Student: What surface does this minibinder cover? Its target is an endoribonuclease L-PSP domain-containing protein from Agaricomycetes.

Target sequence: MSTIEKLNTDKNGQHKHILSHATKIPGLIFLSGQTPVDVNGSVVPGGIKEHTVQCINNLGNVLEAAGSSWEKVVKVNVYLKNMDDFAQMNEIYSELLPTPKPARTCIQAAKLPNDVDVEIEAIATY

Starting binder: GEEELRFMERQWGAMEENMEAAMDAAFEEYGASEEQQAEIRAAIRERMRERRASLKRDVEAGKFNPAEIGYIIQYMAQRFAARLLRLVREALQ

The two are predicted to dock like this:
Amino acid sequence: MSTIEKLNTDKNGQHKHILSHATKIPGLIFLSGQTPVDVNGSVVPGGIKEHTVQCINNLGNVLEAAGSSWEKVVKVNVYLKNMDDFAQMNEIYSELLPTPKPARTCIQAAKLPNDVDVEIEAIATY
Amino acid sequence: GEEELRFMERQWGAMEENMEAAMDAAFEEYGASEEQQAEIRAAIRERMRERRASLKRDVEAGKFNPAEIGYIIQYMAQRFAARLLRLVREALQ
């Protein structure tokens, strides 16, 4: 059978009928982008900083379920609704992620699911 | 400010107490040697000291309000617990 594993964690709410939270192949894990939702799929209260915490926490839950950790993340993509949020997002990002930081790209997206202000995805080893 | 720093110190202290209890419970459940337990405790405590110092600097710089501080500490607690379990698992291999 395939060397591809697809997994989800019950710690996150999400669209399990249209995606897996992560796909593992030998050596690499590809994580679905996480928006700032709680386990029930509702956007958490607050602004960009609270939303950044939630995205990072959601990815952390998937990483743990996949047998990995933030220290093993090799690439992050950050998608912002408004690039004016860059500095505030970075304050949280810098505080929460381990040093040294993974490679990163950050861009402003035309529109994100549910019109959220941030979405974050990652690629990790394990 | 002073209010945010006092809030951070209270919340961090409570989290540290919970982490000490979590370490006690993990070692009782999984049975690492006394030497391994000491090494793991030192690693977790050092990590907590490093993250506390970083958060304190940012709180003193006015970067976070109390709600944000609470979220950050809750997130860090989850990361410390995950690190604890990973270290225990590695010690038993």

Tutor: It covers a mostly helical face, where the target's hydrophobic Val53, Ile56, Ile92 and Leu96 lie among asparagines, a lysine and several glutamates. The binder uses its second and third helices and the loop between them. All structures and effects here are computed predictions, and none is confirmed by experiment.

Student: What does Met19Ala + Glu68His do to the binder?

Tutor: Predicted affinity is about unchanged, so the starting design remains our baseline, the best so far. Position 19, in helix 1, has no stable target contact either way. In helix 3, His68 trades a salt bridge with target Lys49 for hydrogen bonds to Lys49 and Glu95. The pose shifts and binder Arg47 and Arg51 lose their polar links, so gains and losses may cancel.

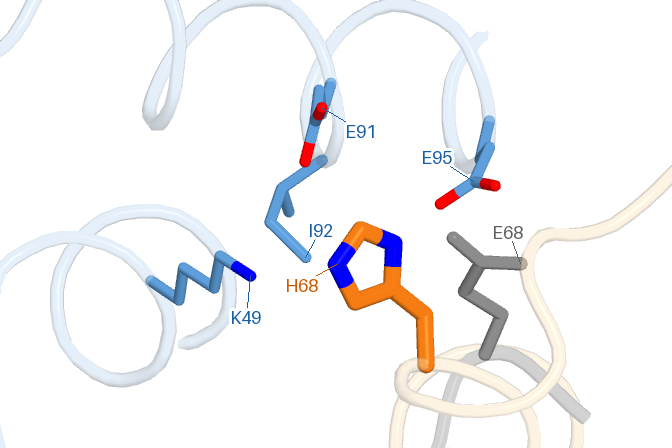
Glu68His near target Lys49, Glu91, Ile92 and Glu95, with the old binder laid onto the new pose, the old side chain gray, the new orange and target residues blue. Dashes in these pictures mark polar contacts in a single prediction; the discussion ignores those that don't recur across predictions.

Student: What about Tyr71Leu?

Tutor: Predicted affinity rises sharply, and this becomes the baseline. In helix 3, the tyrosine rests against target Glu50 and Val53, while leucine keeps only Glu50. The contacts don't explain the gain, though a smaller side chain that favors helices may fit more easily.

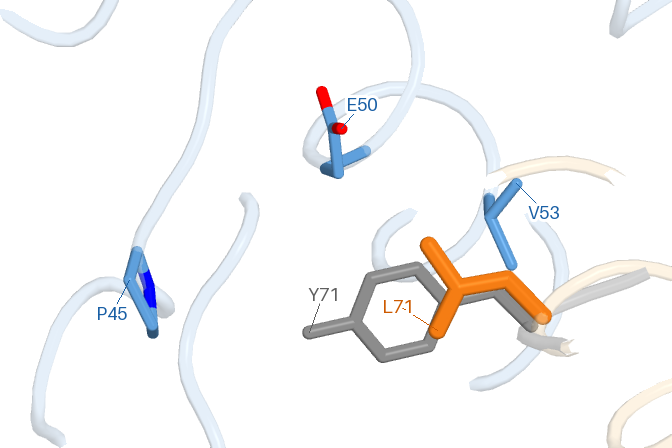
Tyr71Leu beside target Pro45, Glu50 and Val53.

Student: And Arg79Met?

Tutor: That variant is predicted to bind more weakly and is dropped. From helix 3, arginine hydrogen-bonds to target Asn57 and Asn61 and lies against Gly60. Methionine keeps none of this, probably because it lacks arginine's hydrogen-bond donors. Binder Gln78 also loses its bond to Asn57.

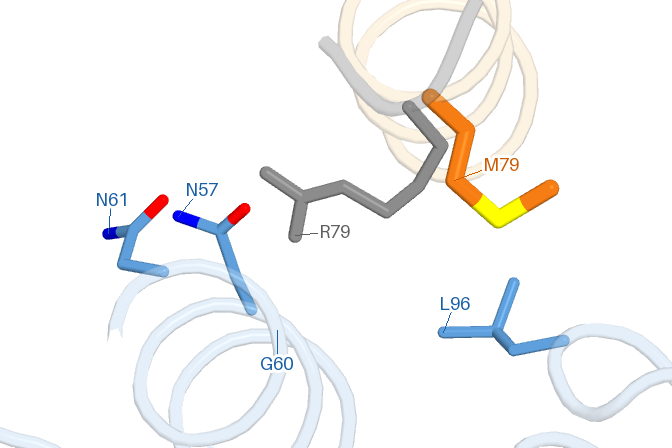
Arg79Met with target Asn57, Gly60, Asn61 and Leu96.

Student: How does Arg83Asn fare, one turn along?

Tutor: It is predicted to be tolerated, with no gain, so the baseline stays. The shorter asparagine gives up a salt bridge to target Glu71, which suggests that this particular bridge contributes little.

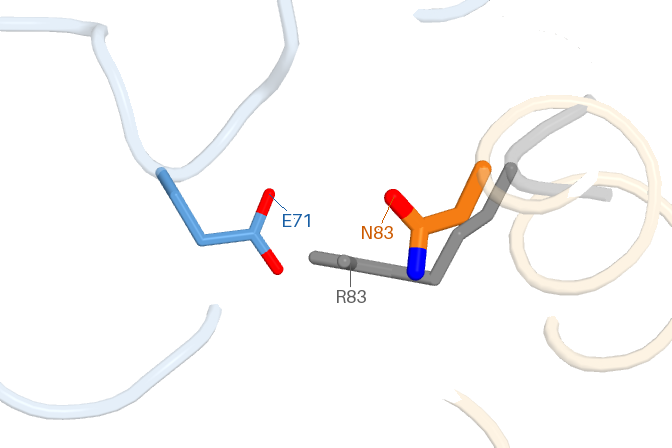
Arg83Asn and target Glu71.

Student: What happens with Arg79Pro?

Tutor: Predicted affinity falls steeply, and arginine stays. The variant cannot be placed reliably on the target, so its contacts are unknown. Proline cannot supply arginine's hydrogen bonds, and without a backbone amide hydrogen it probably disrupts helix 3 too.

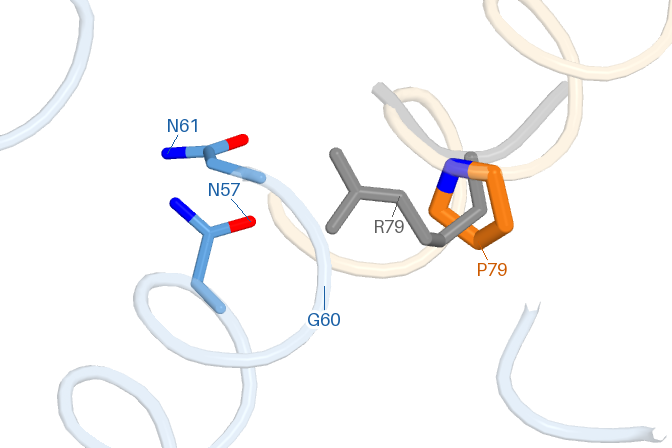
Arg79Pro laid onto the earlier design's pose, near target Asn57, Gly60 and Asn61.

Student: And Leu71Pro?

Tutor: It comes out behind in the prediction, so leucine is kept. The binder takes a different pose, with position 71 touching target Pro45 instead of Glu50. Proline may distort the early part of helix 3.

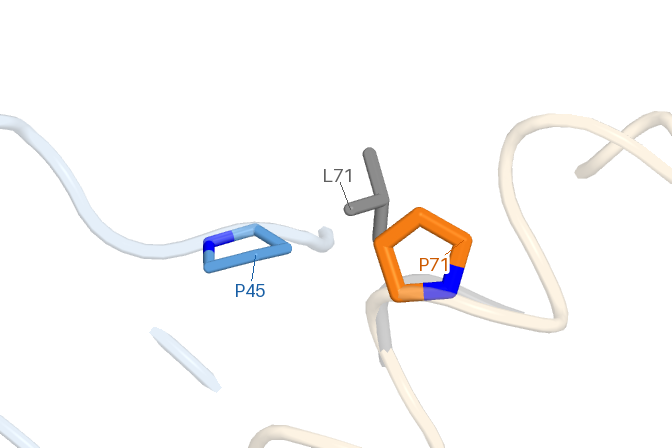
Leu71Pro by target Pro45, with the old binder laid onto the new pose.

Student: What does Ile72Ala do next door?

Tutor: It is predicted to be severely damaging and is discarded. Isoleucine presses against target Glu95 and Leu96, whereas alanine reaches only Glu95. Binder Leu55, Lys63 and Phe64 also lose contacts. A methyl group is probably too small to cover this hydrophobic spot, and new contacts with target Glu64 apparently cannot compensate.

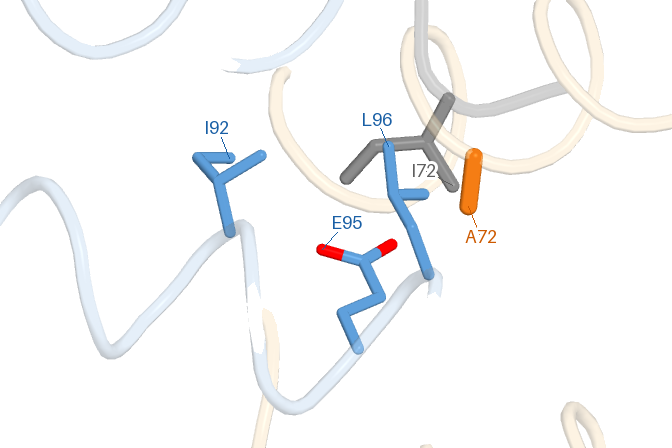
Ile72Ala with target Ile92, Glu95 and Leu96.

Student: How about Glu68Gln?

Tutor: The predicted effect is neutral, and the baseline holds. Glutamine loses the salt bridge with target Lys49 but replaces a like-charge approach to target Glu50 with a hydrogen bond, plausibly an even trade.

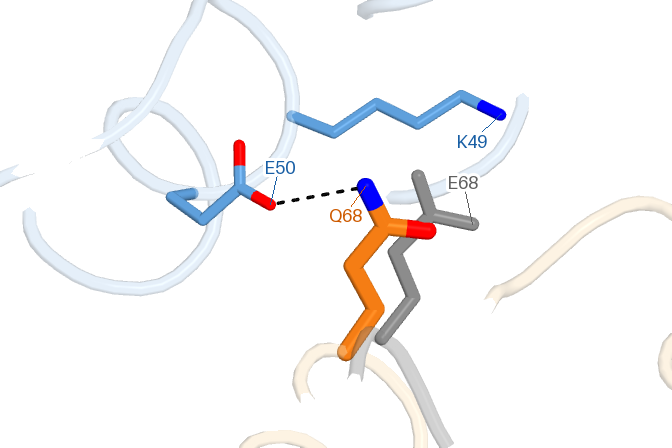
Glu68Gln beside target Lys49 and Glu50.

Student: What comes of Arg47Asp + Arg79Leu?

Tutor: The pair is predicted to bind far more weakly, and neither mutation is kept. In helix 2, Asp47 puts a negative charge near target Glu71, where arginine makes a salt bridge. Leu79 loses the bonds to target Asn57 and Asn61 and only grazes Trp70 and Leu96. Both changes look unfavorable, but this variant cannot apportion the loss.

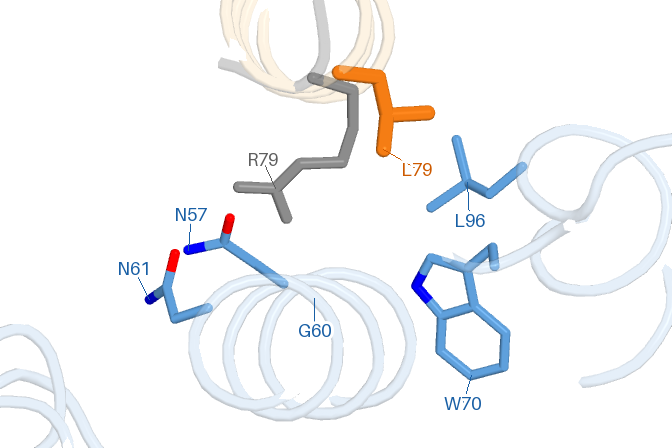
Arg79Leu among target Asn57, Gly60, Asn61, Trp70 and Leu96.

Student: And Glu34Pro + Pro66Ile?

Tutor: They come out level in the prediction and are not carried forward. These positions, early in helices 2 and 3, make no lasting target contact before or after. Proline is generally easier to accommodate at the start of a helix, which may explain the tolerance at 34.

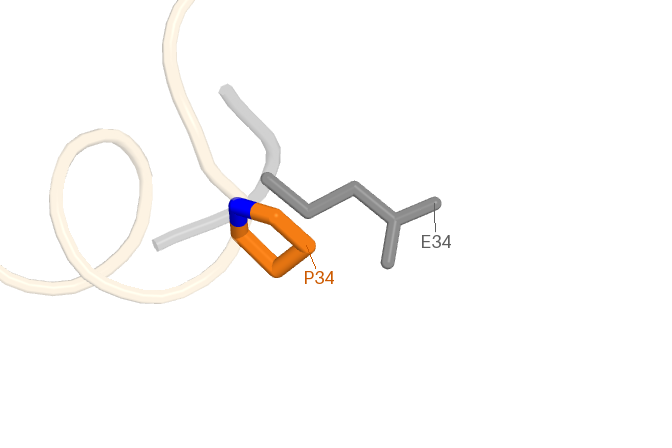
Glu34Pro, with no target residue close enough to draw.

Student: What is the effect of Asp58Ser?

Tutor: The predicted effect is positive, and Ser58 joins Leu71 in the baseline. Aspartate in helix 2 sits close to target Glu95, negative against negative. Serine's neutral hydroxyl hydrogen-bonds to that glutamate, so a likely repulsion becomes an attraction.

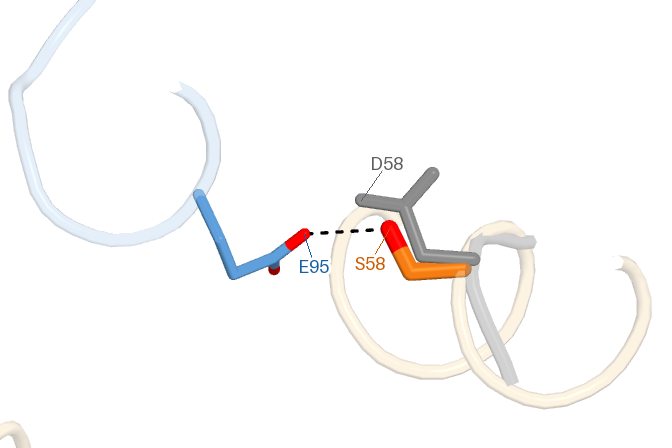
Asp58Ser and target Glu95.

Student: What about Gln78Ser?

Tutor: Predicted affinity holds steady, so glutamine stays. Both residues hydrogen-bond from helix 3 to target Asn57, suggesting that length matters little here while the bond survives.

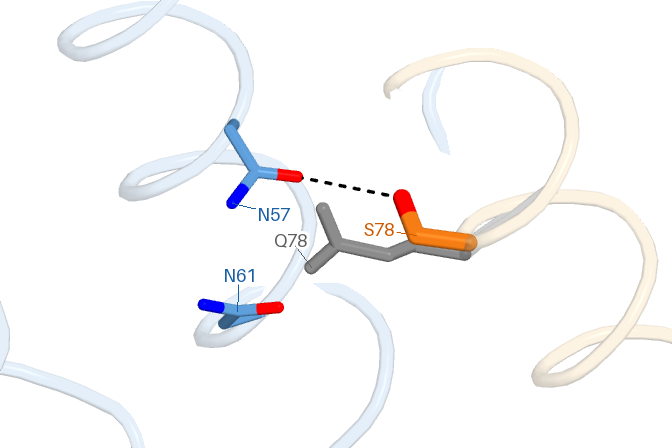
Gln78Ser near target Asn57 and Asn61.

Student: How does Phe64Trp + Arg83Leu compare?

Tutor: It is predicted to bind about as tightly, leaving the baseline as it is. In the binder's loop, tryptophan covers target Glu91, Ile92 and Glu95, as phenylalanine does. Leu83 gives up the bridge to target Glu71, which again looks dispensable.

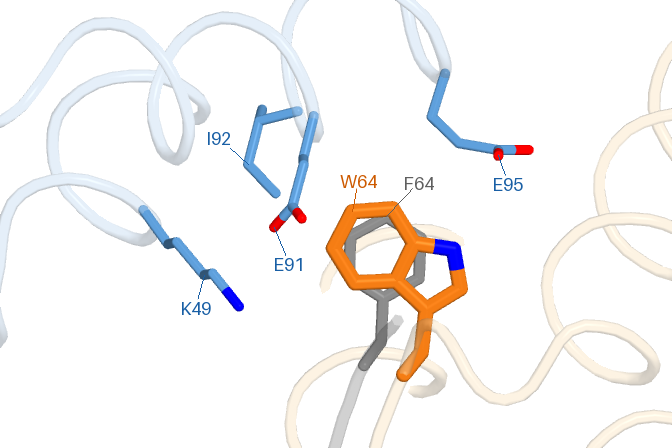
Phe64Trp with target Lys49, Glu91, Ile92 and Glu95.

Student: And Ala67Lys + Met76Phe?

Tutor: This pair is predicted to be advantageous, and both helix 3 mutations enter the baseline. Lys67 forms a salt bridge with target Glu50, where alanine has no stable contact. Phe76 sits against target Leu96, which methionine only brushes. Other contacts rearrange, with binder Tyr75 gaining target Val53 but losing its hydrogen bond to Trp70. Charge pairing, fuller packing or both could be responsible.

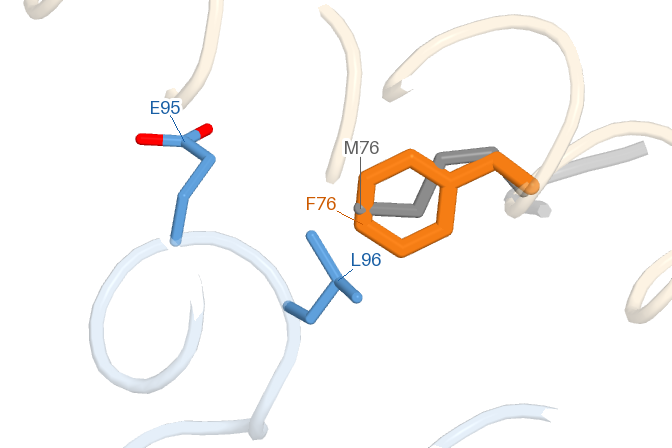
Met76Phe beside target Glu95 and Leu96.

Student: What does Arg47Thr do?

Tutor: Predicted affinity falls, so arginine is retained. Threonine, short and uncharged, loses the salt bridge to target Glu71, and the bridge from binder Lys67 to target Glu50 also disappears. Pairing with Glu71 seems to matter more from binder position 47 than from 83.

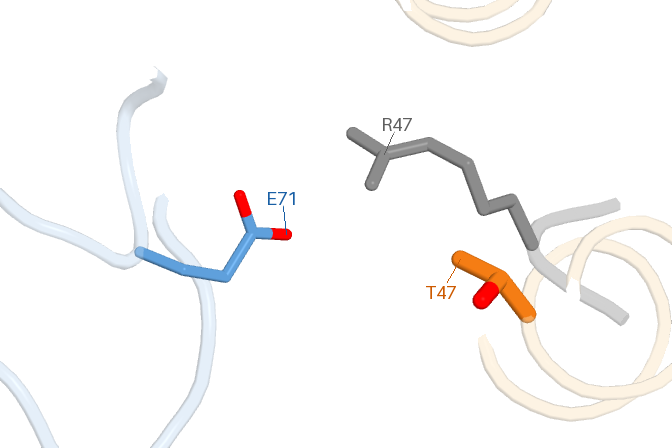
Arg47Thr and target Glu71.

Student: And Phe76Ile?

Tutor: The predicted effect is negative, and phenylalanine stays. Isoleucine loses the contact with target Leu96, while binder Leu71 and Tyr75 come away from target Val53. Hydrophobicity alone seems insufficient without the ring's reach, though this doesn't reveal how much phenylalanine improves on methionine.

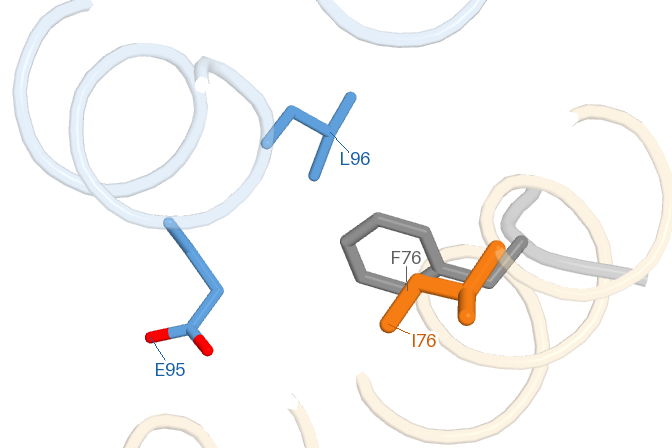
Phe76Ile beside target Glu95 and Leu96.

Student: Which design ranks best overall?

Tutor: The one carrying Asp58Ser + Ala67Lys + Tyr71Leu + Met76Phe. It comes out far ahead of the start in the prediction, with a confidently modelled interface.

Its sequence: GEEELRFMERQWGAMEENMEAAMDAAFEEYGASEEQQAEIRAAIRERMRERRASLKRSVEAGKFNPKEIGLIIQYFAQRFAARLLRLVREALQ

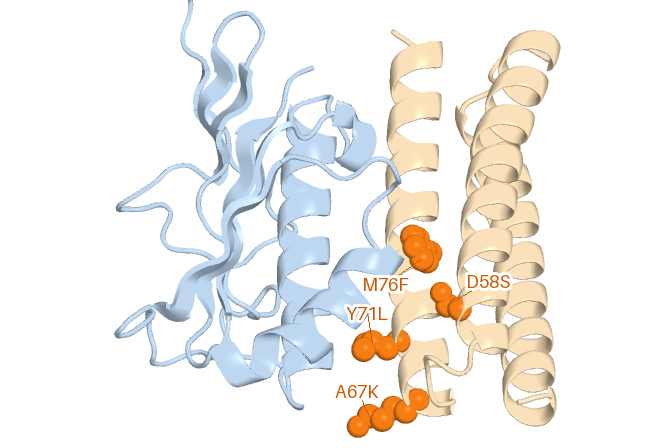
The whole final complex, with the target pale blue, the binder pale orange and side chains that differ from the start as orange spheres.

Student: So what does this target want from a binder?

Tutor: The predictions favor a hydrophobic center on helix 3, with Ile72, Tyr75 and Phe76 against target Leu96, and leucine over tyrosine at 71. Around it they favor polar partners: Arg79 for target Asn57 and Asn61, Arg47 for target Glu71, a neutral hydrogen-bond donor at 58 for target Glu95, and possibly Lys67 for target Glu50. The case for Tyr75 rests on contacts alone. Binder positions 64, 68, 78 and 83 accept some variation.

The predictions argue against acidic residues facing target Glu95 and probably Glu71, side chains too short to reach target Leu96, replacing the binder's arginine at 47 or 79, and proline within the contacting stretch of helix 3.